Client: A tryptophan on one of the target's helices looks like the landmark of this site. The target is the Sen15 domain-containing subunit of tRNA-splicing endonuclease from Geotrichum candidum, and the binder is a 63-residue minibinder.
Target sequence: MSDSATSSHELAQIVQHNLTHHHLWTGLRLETLALPADPSTSAPREYTLCTGVPRDQLHPDDAPVPEGAPRPREWILPVKTDQKWSIREWAEIFAAIEAVDHGDNDDSSNPSGSNLSRVIMASITNDGTVVYYFVNKGITKPRKN
Starting binder sequence: SYDYYFSITRENGITRINEYDEYGELLYESDEFELDKDKFKSAPVYDYDENGEPKPPFTITKI

A model of the two together, with the target as the first chain:
């Protein structure tokens, strides 16, 4: 559970800087998403995400991109290392992204569209290192007690 | 509510995915991921309904 909206925005700026300058992504921007209020507190929840177009293939199983075409846009949720996240929050994040993703319909749109099957989680450590993970919907395992 | 949680911890270059029940009690730790050696290794994180039946999971993949 994130501890504040200010923290989320600051983390997003770190990720934006890292992706732009270290990984040479393009089309970077920040988007603040409003999630449904926390059921237990009724407090509003907002998270600031980063979105952009990667320079390189991110996973060897990703579909090839025609030469000269941009890669699909990706969405990145910045988090602190060790932060706990509910599974419900992640489902809400996916839904909120779908609500705001403009795809091919705006001036910053990517003709290759957006990869809405996953969100990248950018885990930021205390020393400023950013470690990236995919979060995908899917895959079932046996029930645990 | 009855939310299940997960976290990703990293210590000495080793990553684990931790799953917690609705009370914050640790249920499960994933296999270890070595950050520099286990690129694209994946582990699921699960949620469960009121009857204890699994809901569709998410998959976490180290990039």
């Amino acid at each position: 559970m994130s501890d504040s909206a200010t923290s989320s925005h600051e983390l997003a700026q770190i990720v934006q800087h890292n992706l732009t300058h270290h990984h040479l992504w393009t089309g970077l921007r920040l988007e603040t998403l409003a999630l449904p209020a926390d059921p237990s507190t009724s407090a509003p929840r907002e998270y600031t995400l980063c979105t952009g177009v990667p320079r390189d293939q991110l996973h060897p199983d990703d579909a090839p991109v025609p030469e000269g075409a941009p890669r699909p846009r990706e969405w990145i949720l910045p988090v602190k290392t060790d932060q706990k996240w509910s599974i419900r929050e992640w489902a809400e994040i996916f839904a909120a992204i779908e609500a705001v993703d403009h795809g091919d319909n705006d001036d910053s749109s990517n003709p290759s569209g957006s990869n809405l099957s996953r969100v990248i989680m950018a885990s930021i450590t205390n020393d400023g290192t950013v470690v990236y993970y995919f979060v995908n919907k899917g895959i079932t395992k046996p029930r645990k007690n | 509510s009855y939310d299940y949680y997960f976290s990703i911890t990293r210590e000495n270059g080793i990553t684990r995915i931790n799953e917690y029940d609705e009370y914050g009690e640790l249920l499960y730790e994933s296999d270890e991921f070595e950050l520099d050696k286990d690129k694209f290794k994946s582990a699921p994180v699960y949620d469960y309904d009121e009857n204890g039946e699994p809901k569709p999971p998410f998959t976490i993949t180290k990039i």
What holds the two together?

Consultant: That tryptophan is the target's Trp90. With Ile87, Ala91, Phe94 and Val135 it forms a greasy pocket, filled by the binder's Phe58 on its last strand. Nearby, the binder's Thr59 and Thr61 pair with target strand residues Asn136 and Phe134 through backbone hydrogen bonds. On the first strand, the binder's Phe6 packs on Trp85, Ile87 and Trp90, while Asp3, in a loop, forms a salt bridge with Arg88. Every structure and outcome we discuss is computed, not measured.

Client: Start with T9S, on the binder's first strand. How does it do?

Consultant: This variant is predicted to bind better, so Ser9 enters the working design. Thr9 packs on the target's Asp82; the smaller Ser9 only grazes Thr81 and Asp82. The contacts therefore don't explain the gain.

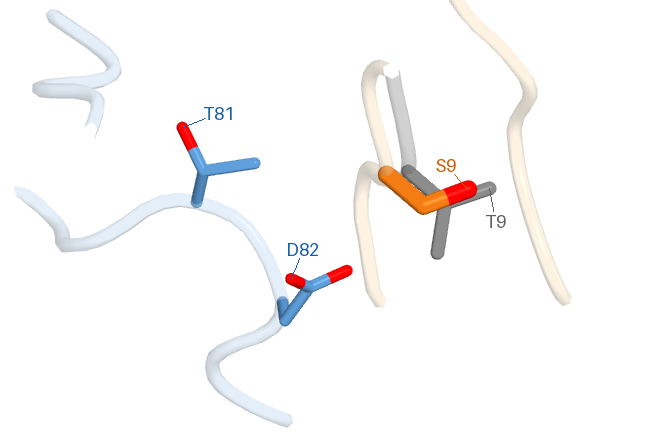
Close-up of T9S, with the old side chain gray, the new one orange and target residues Thr81 and Asp82 blue. Each close-up shows one of several predicted models, with close polar atoms joined by dashes; the text follows the consensus of the predictions, so the two can differ.

Client: Now F58Y, a mutation in the Trp90 pocket.

Consultant: It is predicted to be severely damaging, and Phe58 stays. Phe58 packs on Ile87, Trp90, Ala91, Phe94, Val135 and Lys137. With Tyr58, the model no longer settles on a reliable binding arrangement. The mutation adds just one hydroxyl to the ring, and no dependable contacts remain to show why that matters so much.

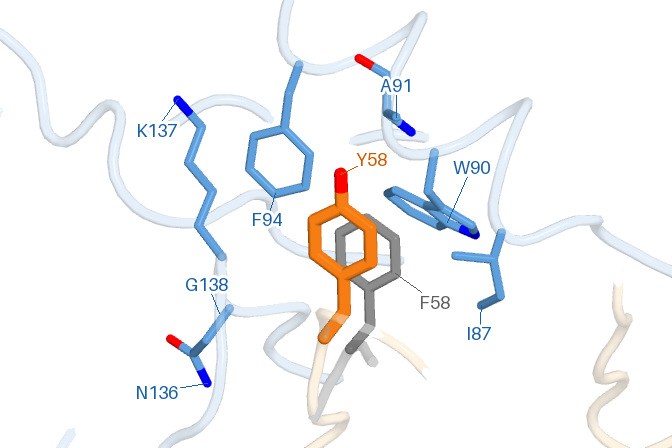
Close-up of F58Y beside target residues Ile87, Trp90, Ala91 and Phe94.

Client: What about three together: D3T, F6Y and T59L?

Consultant: Predicted affinity falls sharply, and the working design is unchanged. Asp3 has its salt bridge with Arg88, Phe6 packs around Trp85 and Trp90, and Thr59's side chain hydrogen-bonds to the backbone of Gly138 and Thr140. The variant's placement is too uncertain to read new contacts. Thr3 has no charge for Arg88 and Leu59 cannot hydrogen-bond through its side chain, so either loss may contribute; the test doesn't separate them.

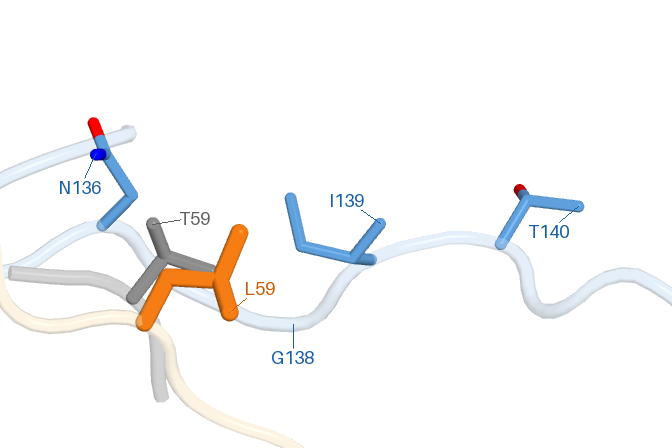
Close-up of T59L beside target residues Asn136, Gly138, Ile139 and Thr140.

Client: And F6Y with P57E and F58L?

Consultant: The modelled interface deteriorates badly, so none of the three is kept. Pro57 packs on the target's Gly138 and Ile139, next to Phe58 in its pocket. Again the binder has no trustworthy placement. Leu58 is greasy but lacks an aromatic ring, and Glu57 brings a charge close to Ile139; both are plausible causes, neither proven.

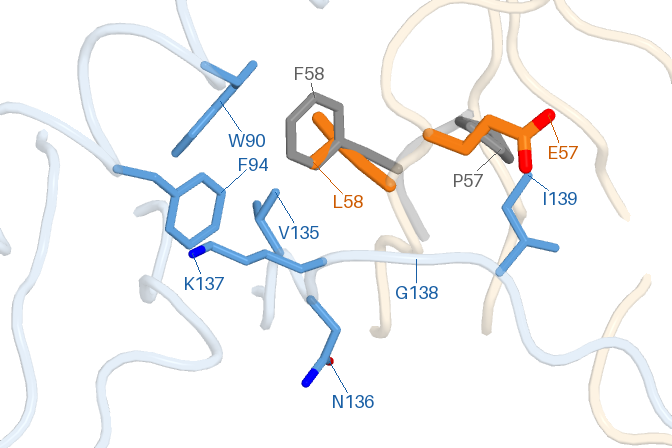
Close-up of F58L and P57E beside target residues Trp90, Phe94, Gly138 and Ile139.

Client: Next, R10V, D47E and T59S.

Consultant: This variant is predicted to bind far worse, and the working design stands. Arg10 packs on the target's Val131, Asp47 on Ile87, and Thr59 on Thr140. D47E keeps the charge and T59S keeps the hydroxyl, so both look mild on paper. With the predicted complex no longer well defined, the contacts can't say which mutation is to blame.

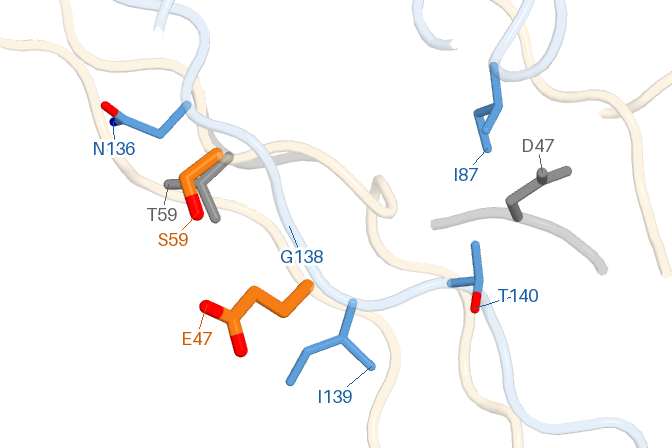
Close-up of T59S and D47E beside target residues Ile87, Asn136, Gly138 and Thr140.

Client: Back to the pocket, with F58P alone.

Consultant: Predicted to be highly damaging; Phe58 remains. The model loses its confident placement, so Pro58 has no contacts worth quoting. The likely reason is size: proline is much smaller than phenylalanine and has no aromatic ring to set against Trp90 and Phe94.

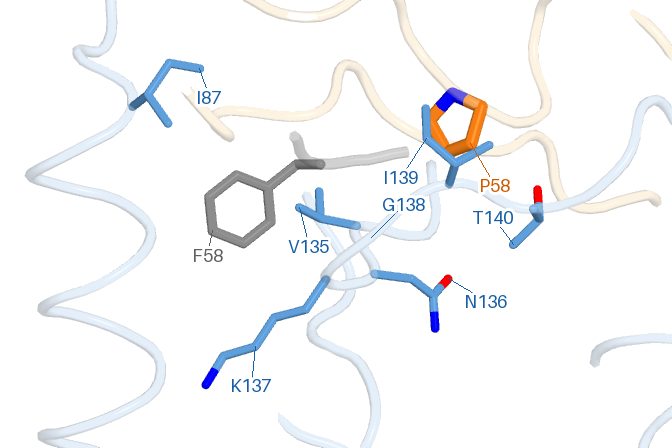
Close-up of F58P, laid onto the earlier design's pose, beside target residues Ile87, Val135, Asn136 and Gly138.

Client: Y20W, on the second strand?

Consultant: It is predicted to be tolerated, with about the same binding as before, and Tyr20 is kept. Both Tyr20 and Trp20 pack on the target's Lys84. Either large aromatic side chain seems able to cover that lysine. Phe6 loses its packing on Ile87, without visible cost overall.

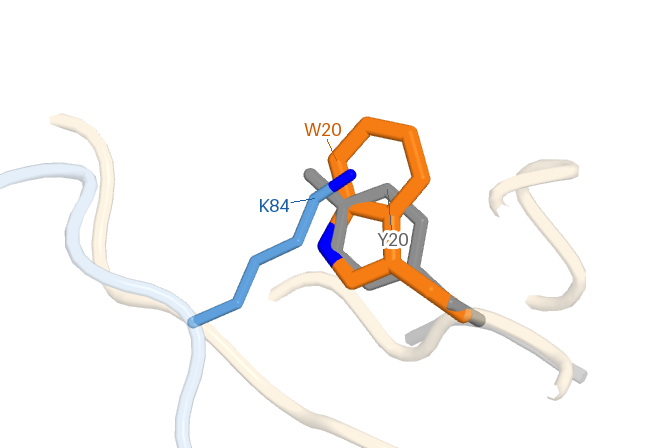
Close-up of Y20W beside target residue Lys84.

Client: How about S7Y, F40Y and F58H at once?

Consultant: Predicted affinity drops steeply, and all three are set aside. Ser7 packs on Asp82 and Lys84, Phe40 on His59, Pro60 and Arg143, and Phe58 in the Trp90 pocket. The new side chains have no dependable positions. His58 is smaller and more polar than phenylalanine, which probably suits a greasy pocket poorly, but the other two changes may share the blame.

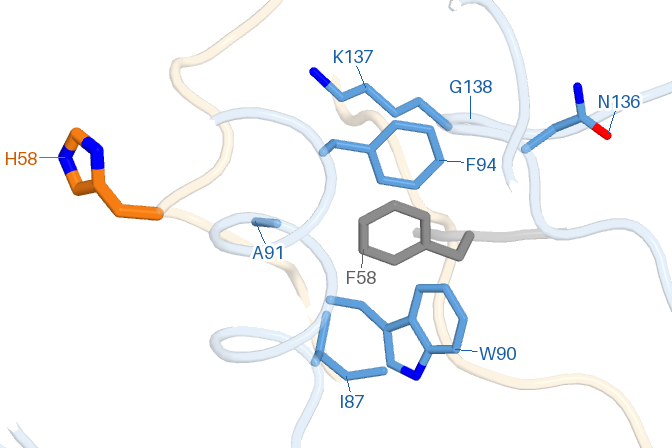
Close-up of F58H, laid onto the earlier design's pose, beside target residues Ile87, Trp90, Ala91 and Phe94.

Client: Then S7D, P57V and F58Y together.

Consultant: The modelled interface improves, and all three mutations join the working design. Asp7 keeps Ser7's packing on Asp82 and Lys84 and adds a salt bridge with Lys84, a natural match of opposite charges. Val57 keeps the backbone hydrogen bond with Gly138 but now packs on Ile87. Tyr58 still packs on Ile87, Trp90, Phe94 and Val135, and its side chain hydrogen-bonds to the backbone of Ile87 and Ala91. F58Y failed on its own earlier, so its success here appears to depend on its companions; which one matters is unresolved.

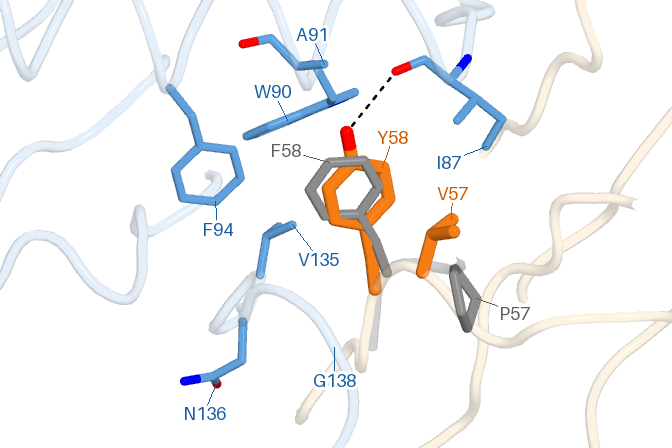
Close-up of F58Y and P57V beside target residues Ile87, Trp90, Ala91 and Gly138.

Client: From there, what do Y20W, F40R and Y58F do?

Consultant: They are predicted to bind far worse, so the working design keeps its tyrosines and Phe40. Trp20 still packs on Lys84. Arg40 gives up the packing on His59 and Pro60 and merely brushes Arg143, another positive charge. Phe58 keeps the pocket packing but loses the hydrogen bonds to the backbone of Ile87 and Ala91. Losses at 40 and 58 could both count, and this variant can't divide them.

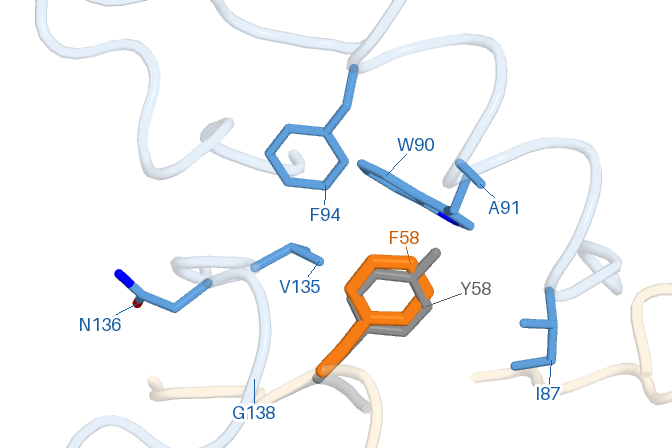
Close-up of Y58F beside target residues Ile87, Trp90, Ala91 and Phe94.

Client: Try R10H, P56W and Y58A.

Consultant: Severe damage is predicted, and nothing is carried forward. His10 packs on Thr125 just as Arg10 does, and Trp56 adds Thr140 to Pro56's contact with Ile139. Ala58, however, leaves the pocket almost empty, only skimming Val135, Asn136 and Gly138. Losing the large ring is the likeliest reason, though three changes came together.

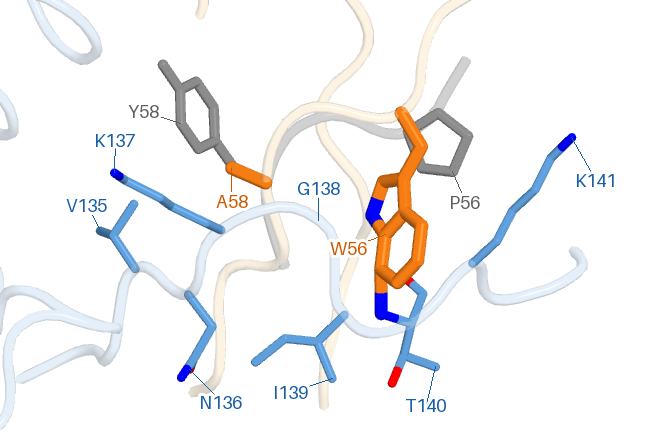
Close-up of Y58A and P56W beside target residues Val135, Asn136, Gly138 and Ile139.

Client: And F40R, Y48D and Y58F?

Consultant: Predicted affinity again falls a long way; the working design holds. Position 48 has no steady target contact before or after. Arg40 loses its hold on His59 and Pro60, touching Asp61 only lightly, and Phe58 again lacks tyrosine's hydrogen bonds. The lost contacts at 40 and 58 are the visible suspects, still unseparated.

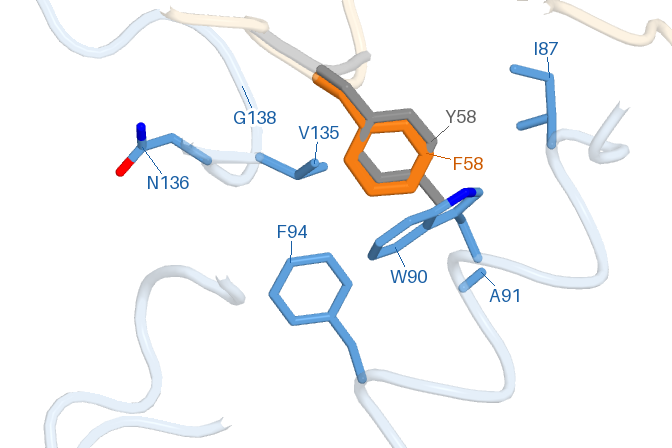
Close-up of Y58F beside target residues Ile87, Trp90, Ala91 and Phe94.

Client: Now R10E, T15I and F40Y.

Consultant: Together they are predicted to be advantageous, and all three enter the working design. Ile15 swaps Thr15's hydrogen bond to Tyr133 for packing on that residue, perhaps a good match of greasy surfaces. Tyr40 packs on His59 and Pro60 as Phe40 does. Glu10 loses Arg10's contact with Thr125, so its share in the gain, if any, is unexplained.

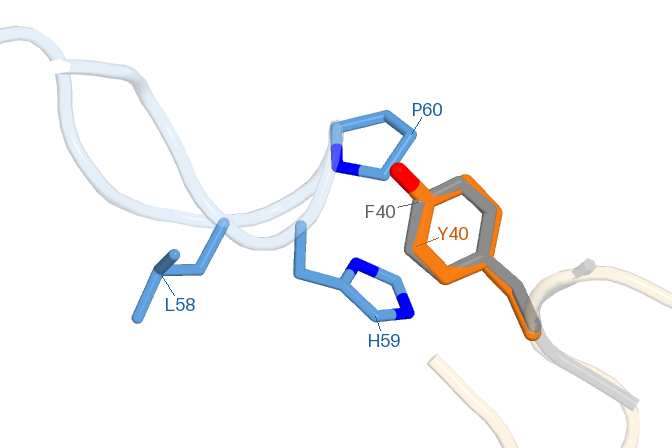
Close-up of F40Y beside target residues Leu58, His59 and Pro60.

Client: What follows from F6W, D7S and I15V?

Consultant: The modelled interface deteriorates plainly, though less drastically than in the worst cases, and the working design stays put. Trp6 keeps Phe6's packing on Trp85 and Trp90 and adds Met121. Val15 still packs on Tyr133. Ser7 still touches Lys84 but loses the salt bridge, the clearest loss and a probable contributor.

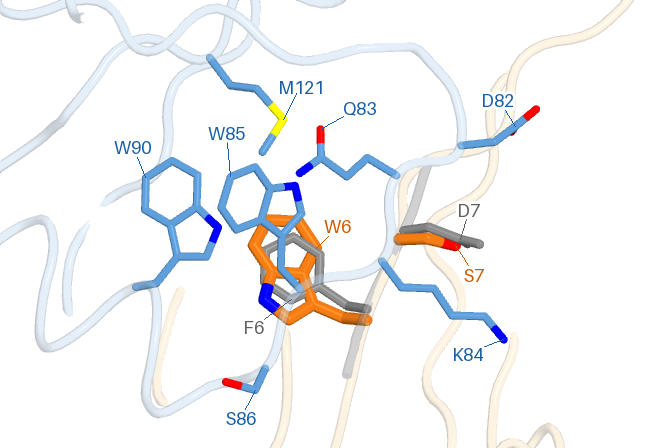
Close-up of F6W and D7S beside target residues Lys84, Trp85, Trp90 and Met121.

Client: D7G, I60H and K62I?

Consultant: This variant is predicted to bind far worse, and is not adopted. Asp7 holds Lys84, Ile60 packs on Tyr133 and Val135, and Lys62 packs on Tyr133. No confident arrangement survives to show the replacements' contacts. Gly7 cannot form the salt bridge, and His60 is more polar than the isoleucine it replaces; either could hurt.

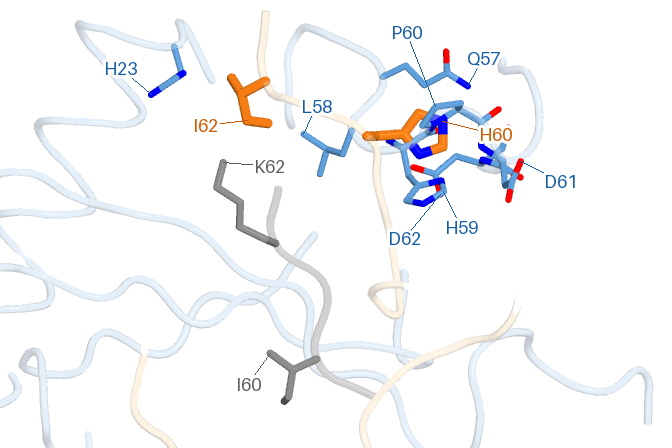
Close-up of K62I and I60H, laid onto the earlier design's pose, beside target residues Leu58, His59, Pro60 and Asp61.

Client: And Y5K, V57Q and T59E?

Consultant: Predicted to be heavily damaging, so the working design is retained. Lys5 trades Tyr5's packing on Trp85 and Ser86 for Lys84 and a salt bridge with Glu89. Gln57 keeps Val57's contacts. Glu59 keeps a backbone hydrogen bond with Asn136 but loses those with Gly138 and Thr140, a likely part of the decline.

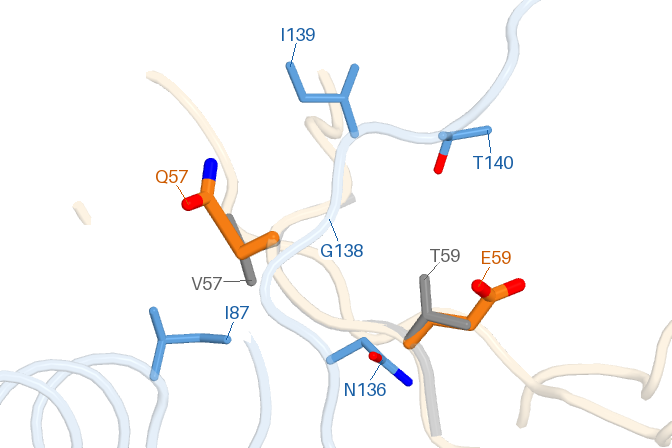
Close-up of T59E and V57Q beside target residues Ile87, Asn136, Gly138 and Thr140.

Client: Which design comes out on top overall?

Consultant: The one completed by R10E, T15I and F40Y, which also carries T9S, S7D, P57V and F58Y. It is predicted to bind far better than the starting design.
Final binder sequence: SYDYYFDISEENGIIRINEYDEYGELLYESDEFELDKDKYKSAPVYDYDENGEPKPVYTITKI

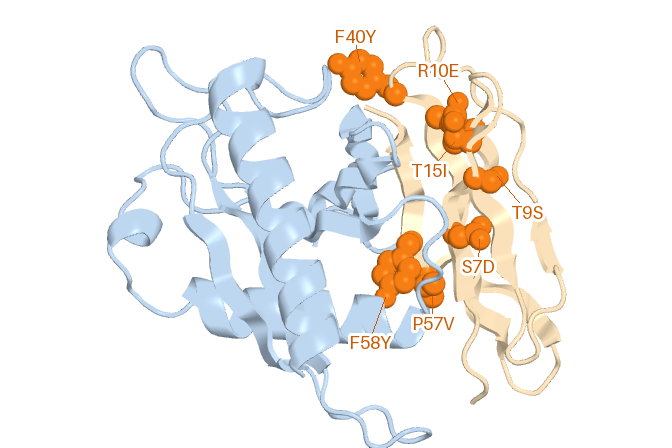
The whole final complex, target pale blue and binder pale orange, with side chains that differ from the start as orange spheres.

Client: So what does this target want from a binder?

Consultant: The predictions favor a large aromatic side chain at binder position 58, in the pocket around Trp90. Tyrosine is best in the final setting, but it failed alone in the earlier one, so its neighbors matter. Proline failed there by itself; alanine, leucine and histidine failed in combinations.

At 59, they favor threonine, which bonds with Asn136, Gly138 and Thr140. Leucine, serine and glutamate all appeared in failing groups, so none is condemned alone. Valine at 57 and isoleucine at 60 suit the greasy surfaces beside them, again on combined evidence.

Aspartate fits at 3, facing Arg88, and at 7, facing Lys84. Phenylalanine at 6 covers Trp85 and Trp90. Position 40 favors an aromatic side chain against His59 and Pro60; arginine failed there twice, each time alongside Y58F. Isoleucine at 15 suits Tyr133, and tyrosine or tryptophan serves at 20.

Avoid emptying the Trp90 pocket, discarding the charge pairs, or judging a mutation apart from its neighbors.